User: Which surface of ARAD1C33550p does this 86-residue minibinder cover?

Target: MSTKDKVEQYIKEHKVFIASKSYCPFCKRAKDLLRSLDVEFFAIELDQIPDGAEIQDILEEITKQRTVPNIFINGVHVGGCDDLFKAHDSGKLKELLGQ

Starting binder: SNNRMVSLDEMLSAMRGVLKELGLEDEMWTDHFIEHYRRKFEEKFGKGAEPTEDQLRDFLAEAMWGSPEPSSDSKEFMRMLKRHLQ

Predicted complex (target, then binder):
Amino acid sequence: MSTKDKVEQYIKEHKVFIASKSYCPFCKRAKDLLRSLDVEFFAIELDQIPDGAEIQDILEEITKQRTVPNIFINGVHVGGCDDLFKAHDSGKLKELLGQ
Amino acid sequence: SNNRMVSLDEMLSAMRGVLKELGLEDEMWTDHFIEHYRRKFEEKFGKGAEPTEDQLRDFLAEAMWGSPEPSSDSKEFMRMLKRHLQ
Repeated sequence: MSTKDKVEQYIKEHKVFIASKSYCPFCKRAKDLLRSLDVEFFAIELDQIPDGAEIQDILEEITKQRTVPNIFINGVHVGGCDDLFKAHDSGKLKELLGQ
Repeated sequence: SNNRMVSLDEMLSAMRGVLKELGLEDEMWTDHFIEHYRRKFEEKFGKGAEPTEDQLRDFLAEAMWGSPEPSSDSKEFMRMLKRHLQ
């Protein structure tokens, strides 16, 4: 399975997918928001896996966003931590989740 | 204050302040976190170096968010960091 196929699978198969880095405070902040809302997510820690740099390159190609957190909900690219908080504050997060 | 030199200890102290402001200090301000950023700082700049605030901004953007290009997240963090560097 190519790394591109893995990335597409992560986005397709998980209601919430987060590309993350373990030493990033804003990744933790995004995860903490989701936890406070009782929303499950699947996160990969790009700094802890061998193909993390390639995954980041692929995500940048797909989304034009290189930075983490890089957040997808039901296959829709949400963006980073600020984008997630804005979606929450506007009510769009509930729509994206199908709630 | 504009583009002044920043030591490793000043950076770490300011980062701690930002984590506290975000409510993340208890969970993220660990020996592991501190050593991670100390090691990356020294790899980039050398031991005892005092990069400028602009150099530090680019370093932290890459180290934390994975890209030197600014994002709204990295800009918010750097704004907070600058306050704690004062």

Expert: It covers the target's loop residue Y23, the helical stretch with P25, F26, K28 and R29, the loop from R66 to V68, and C81 and D82 at the start of another helix. All structures and outcomes here are computed predictions, not measurements.

User: Is M28E likely to hurt the interaction?

Expert: No, it probably stays the same. In binder helix 2, methionine rests against target P25 and K28, while glutamate finds no lasting partner. Binder W29 takes up those contacts, perhaps compensating. The start remains the running best.

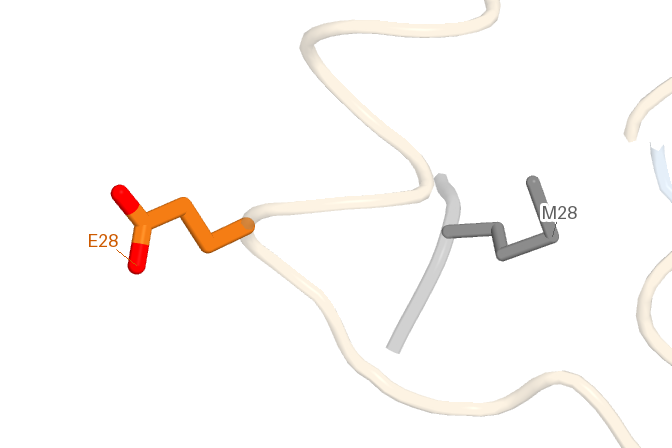
M28E, with the old binder overlaid on the new pose, the old side chain gray and the new orange; target residues, blue in close-ups, are too distant to appear. Each close-up shows one of several predicted models, with close polar atoms joined by dashes; the discussion ignores those that don't recur across predictions.

User: After F33G, how well does it bind?

Expert: Probably less well. F33 in helix 3 lies against target Y23, which glycine hardly reaches. Removing the ring likely leaves that tyrosine less covered.

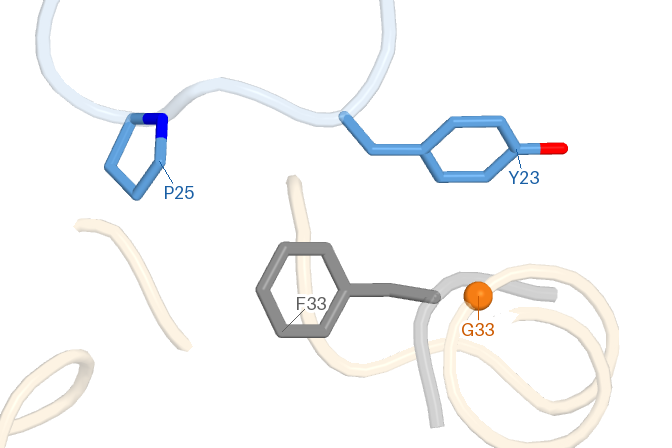
F33G with target Y23 and P25.

User: I can only afford improvements. Does H32E qualify?

Expert: It qualifies; predicted binding goes up. Histidine in helix 3 packs against and hydrogen-bonds to target Y23, whereas glutamate only grazes it, so the contacts don't explain the gain. H32E joins the running best.

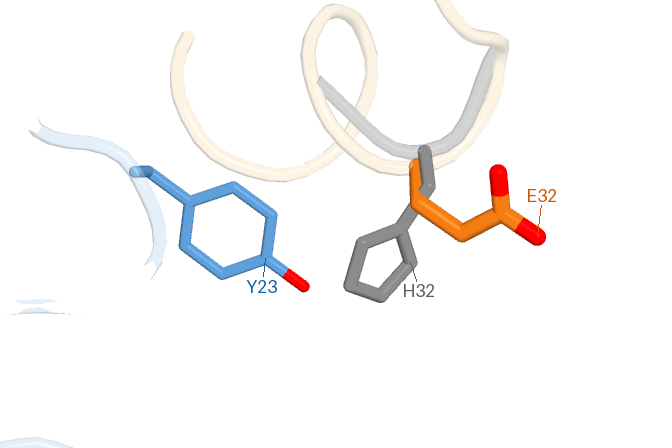
H32E with target Y23.

User: What would you expect from F77S?

Expert: Expect weaker binding. Both residues touch target F26 from helix 5, but serine offers less nonpolar surface, a likely cause. Binder S72 also loses its hydrogen bond to target D82.

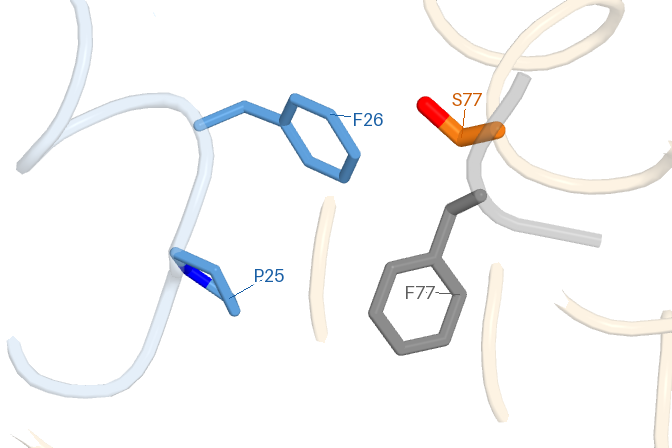
F77S with target P25 and F26.

User: If we make F33Y, do we lose affinity?

Expert: No, predicted affinity is kept. The ring still meets target Y23 and adds a hydrogen bond to its backbone, and binder E32 now bonds to that tyrosine too. This brings no clear benefit, so F33 stays.

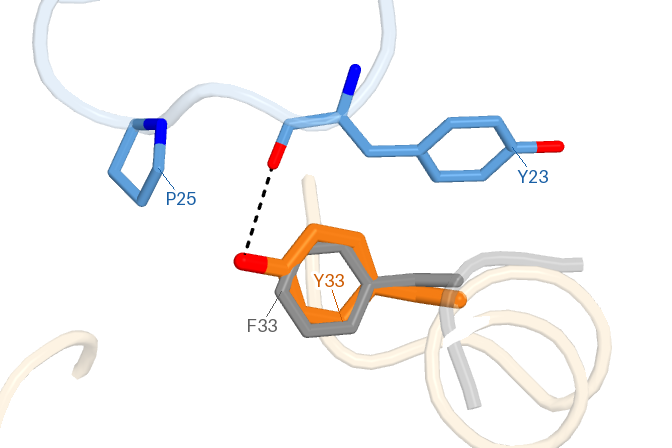
F33Y with target Y23 and P25.

User: How would K20R change the interaction?

Expert: It likely wouldn't. This helix 1 mutation preserves the positive charge, and neither side chain steadily engages the target. K20 stays.

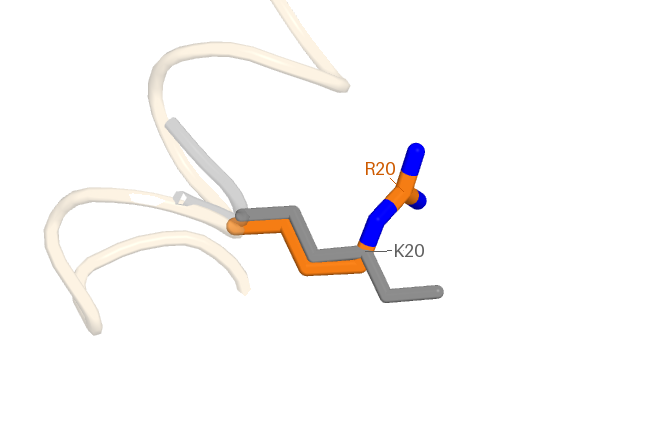
K20R, with no target residue near enough to draw.

User: Is M28Q with D73E likely to hurt?

Expert: Yes, probably a great deal. Q28 keeps target K28 but loses P25. In helix 5, D73 touches target F26 and C81 and hydrogen-bonds to the backbone of C81 and D82. The longer glutamate retains those bonds but leaves F26 and sits near D82's negative charge. Repulsion may contribute, though this trial isolates neither mutation.

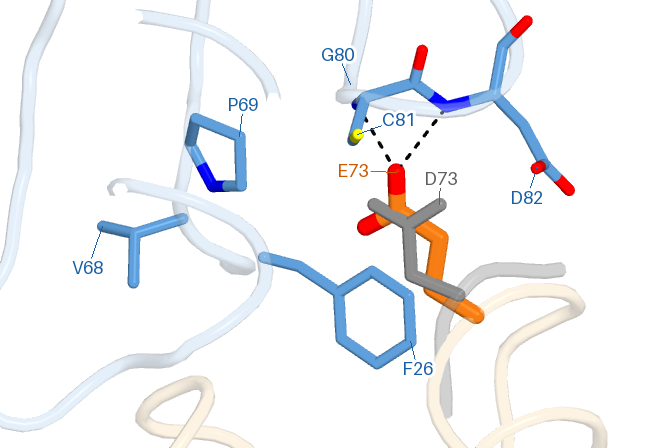
D73E with target F26, C81 and D82.

User: How well does it bind after L24R?

Expert: Probably less well. Leucine in helix 2 nestles against target P25 and R29. Arginine instead meets target K28 and forms a salt bridge with D32, while binder L22 loses target R29. The charge pair apparently cannot replace the nonpolar packing.

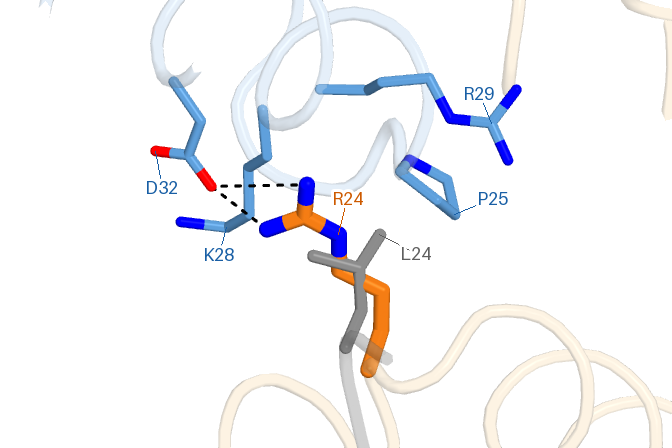
L24R with target P25, K28, R29 and D32.

User: Does A61Y with R79E qualify as an improvement?

Expert: It does; modelled binding rises. Neither position, in helices 4 and 5 respectively, holds a target contact before or after. Elsewhere, binder M64 gains target C24 and binder S71 gains target T67, although binder E76 nears the like-charged target D82. The effect may be indirect and can't be assigned to either mutation. Both enter the running best.

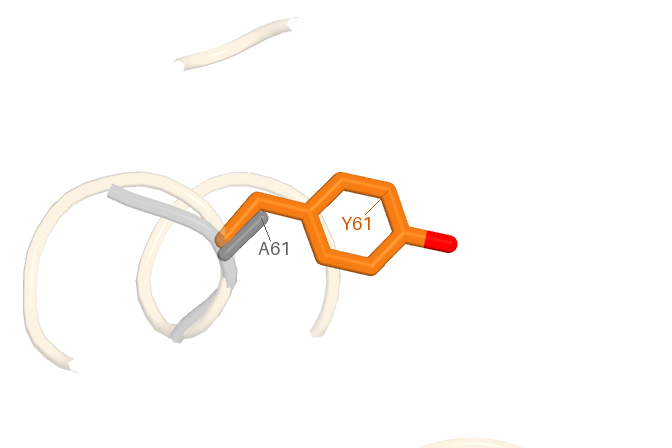
A61Y, with no target residue near enough to draw.

User: What should I expect from W65F?

Expert: Stronger binding, probably. Both rings, in helix 4, sit against target C24 and F26, with a backbone-to-backbone hydrogen bond to V68. Hydrogen bonds from binder G66 to target R66 and binder S72 to target D82 disappear. The smaller ring may fit better, but the contacts don't establish why. F65 is carried forward.

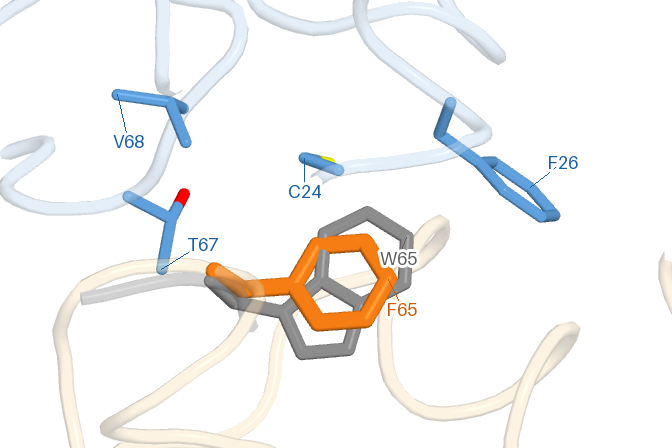
W65F with target C24, F26, T67 and V68.

User: If we make F33Y on this background, do we lose affinity?

Expert: No, it is predicted to hold about level. Binder Y33 and E32 again add hydrogen bonds to target Y23, suggesting that the ring matters more than extra polar contacts. F33 stays.

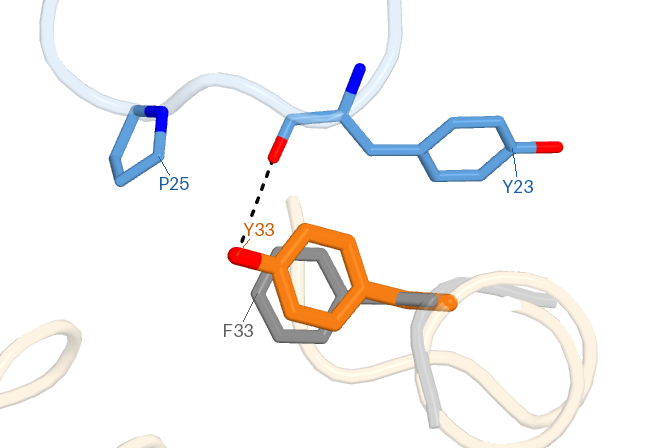
F33Y beside target Y23 and P25.

User: How would F65K change the interaction?

Expert: It would likely weaken it sharply. Lysine keeps the backbone bond to target V68 but leaves C24 and F26 for T67. Binder F33 and M64 also lose target Y23 and C24, respectively. A charged chain seems poorly suited to this nonpolar patch.

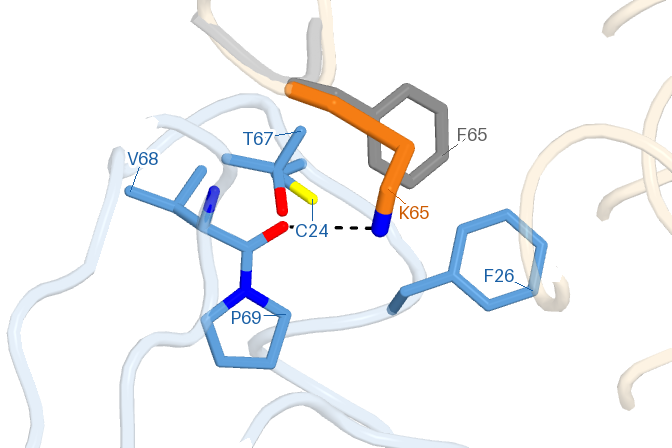
F65K with target C24, F26, T67 and V68.

User: Is D73S likely to do harm?

Expert: Yes, it likely hurts binding. Serine still touches target F26 but loses the bonds to the C81 and D82 backbone. Exposed amides at the start of a helix often welcome a carboxylate, which may explain aspartate's advantage.

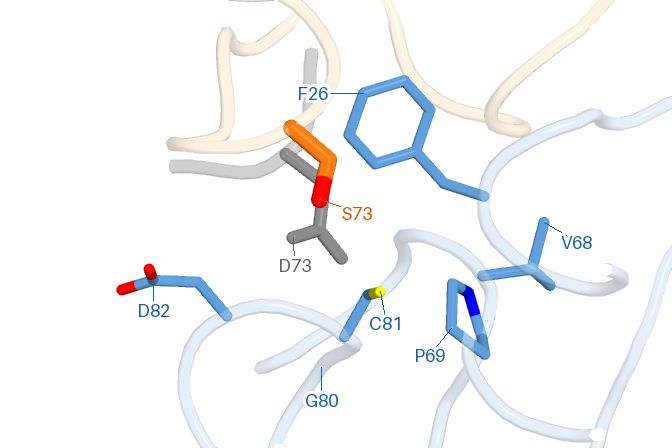
D73S with target F26, C81 and D82.

User: After D73T and E76V together, how well does it bind?

Expert: Probably less well. Threonine trades the backbone bonds to target C81 and D82 for a hydrogen bond to D82's side chain. Also in helix 5, valine gives up E76's contact with target F26 and salt bridge to R29. Either mutation could be responsible.

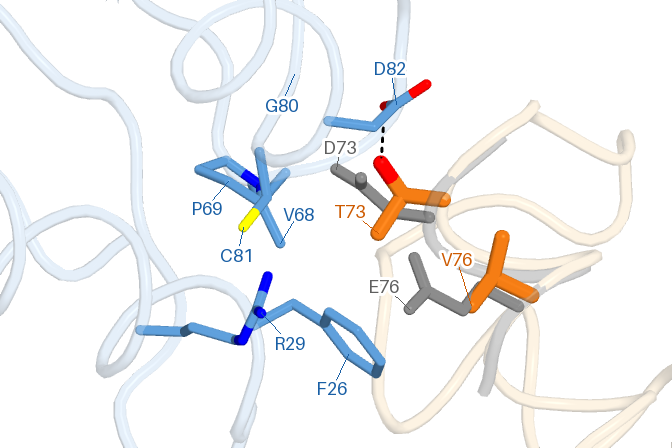
D73T and E76V with target F26, R29, C81 and D82.

User: Does M28E on the running best earn a place in my budget?

Expert: It doesn't; predicted binding is flat. Methionine now touches target Y23, P25 and K28, and glutamate keeps only K28. Binder F33 picks up target P25, so another residue may again be compensating.

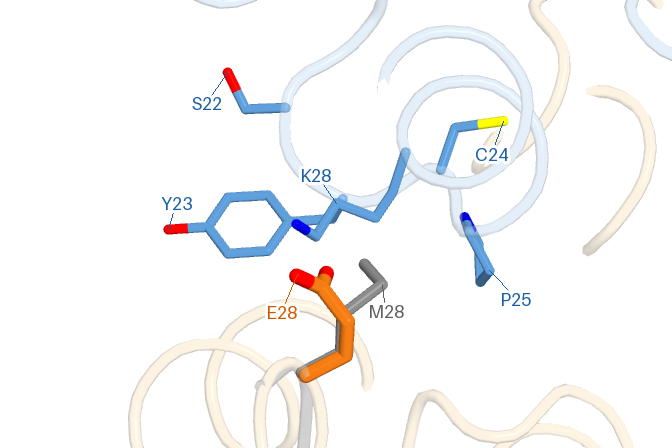
M28E with target Y23, P25 and K28.

User: What would you expect with D73N?

Expert: Expect much weaker binding. Asparagine rests on target F26 and D82 without the backbone bonds, and binder E76 loses its salt bridge to target R29. Asparagine is close to aspartate in size but neutral, so charge probably matters here.

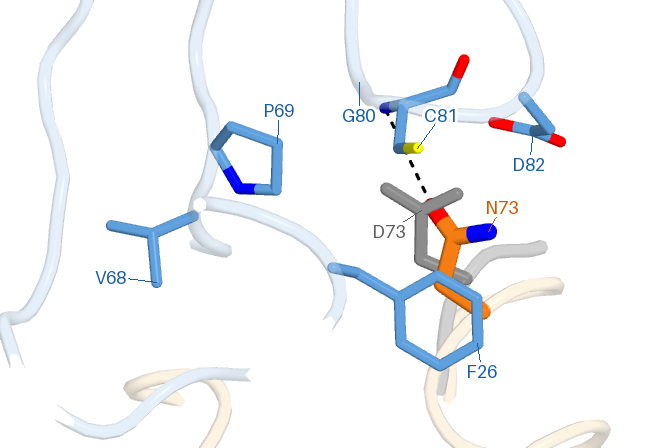
D73N with target F26, C81 and D82.

User: Do we lose affinity with F33P plus F65V?

Expert: Yes, predicted affinity falls steeply. Proline scarcely reaches target Y23 and may distort helix 3. Valine keeps target F26 and the V68 backbone bond but swaps C24 for T67. Both aromatic rings go at once, so their effects can't be separated.

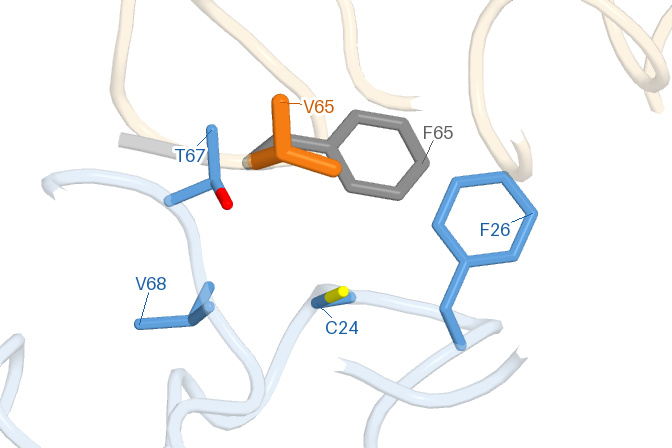
F65V with target C24, F26, T67 and V68.

User: How would D73Y affect the interaction?

Expert: It would probably weaken it greatly. Tyrosine lies against target F26, C81 and D82 and still bonds to D82's backbone, but no longer to C81's. Binder E76 also leaves target F26. A bulky neutral ring seems a poor substitute for a compact carboxylate.

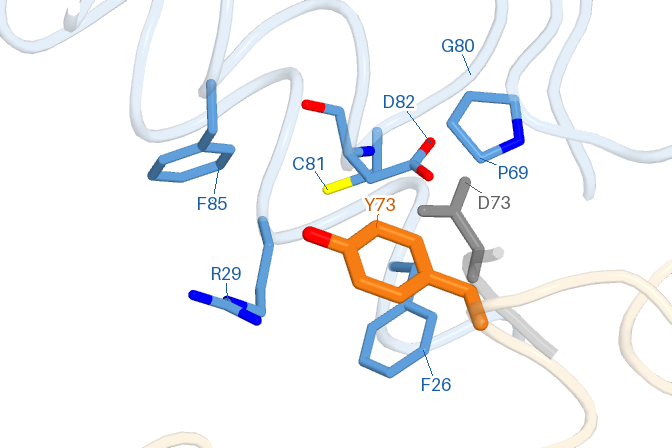
D73Y with target F26, C81, D82 and F85.

User: Is S72T likely to hurt?

Expert: No, binding probably stays the same. Either residue leans on target D82 from helix 5, so the added methyl group appears tolerated. S72 stays.

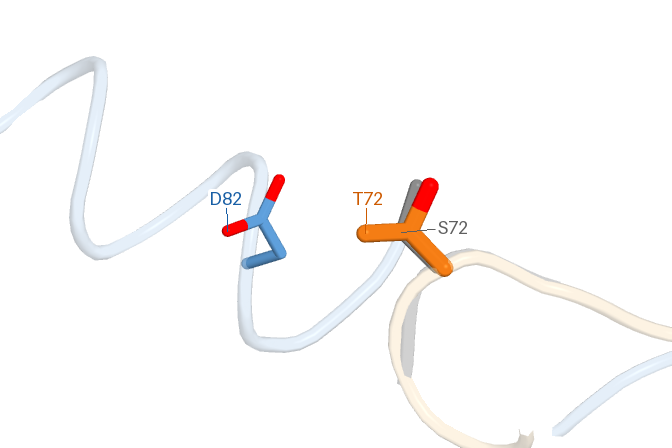
S72T with target D82.

User: Which design is best overall, and what does this target want?

Expert: The best carries H32E, A61Y, W65F and R79E. It is predicted to bind far better than the start, with a confidently modelled interface.

Final binder: SNNRMVSLDEMLSAMRGVLKELGLEDEMWTDEFIEHYRRKFEEKFGKGAEPTEDQLRDFLYEAMFGSPEPSSDSKEFMEMLKRHLQ

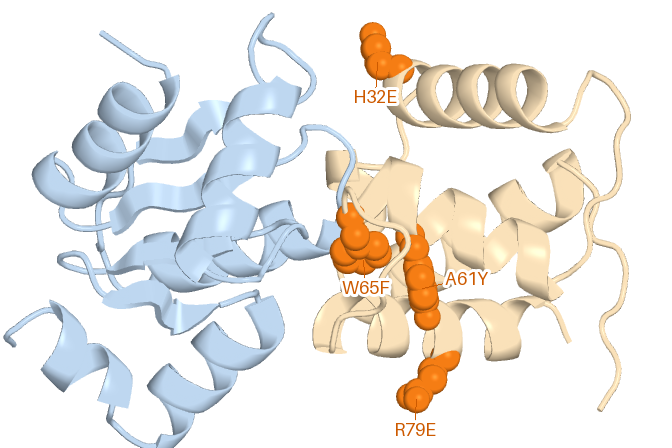
The final complex, with the target pale blue, the binder pale orange and side chains that differ from the start as orange spheres.

The predictions favor nonpolar cover from target Y23 to F26. That means phenylalanine at binder position 65 against target C24 and F26, phenylalanine or tyrosine at 33 against target Y23, F77 against target F26, and L24 against target P25. They also favor aspartate at binder position 73, bonding to the backbone of target C81 and D82; every design replacing it fares worse.

On the binder, glutamate at 32 and the Y61 and E79 pair are favored despite little direct contact, while positions 20, 28 and 72 tolerate the single mutations tried. The predictions argue against lysine at 65, arginine at 24, stripping the rings from 33 or 77, and assuming that an extra hydrogen bond or salt bridge will help.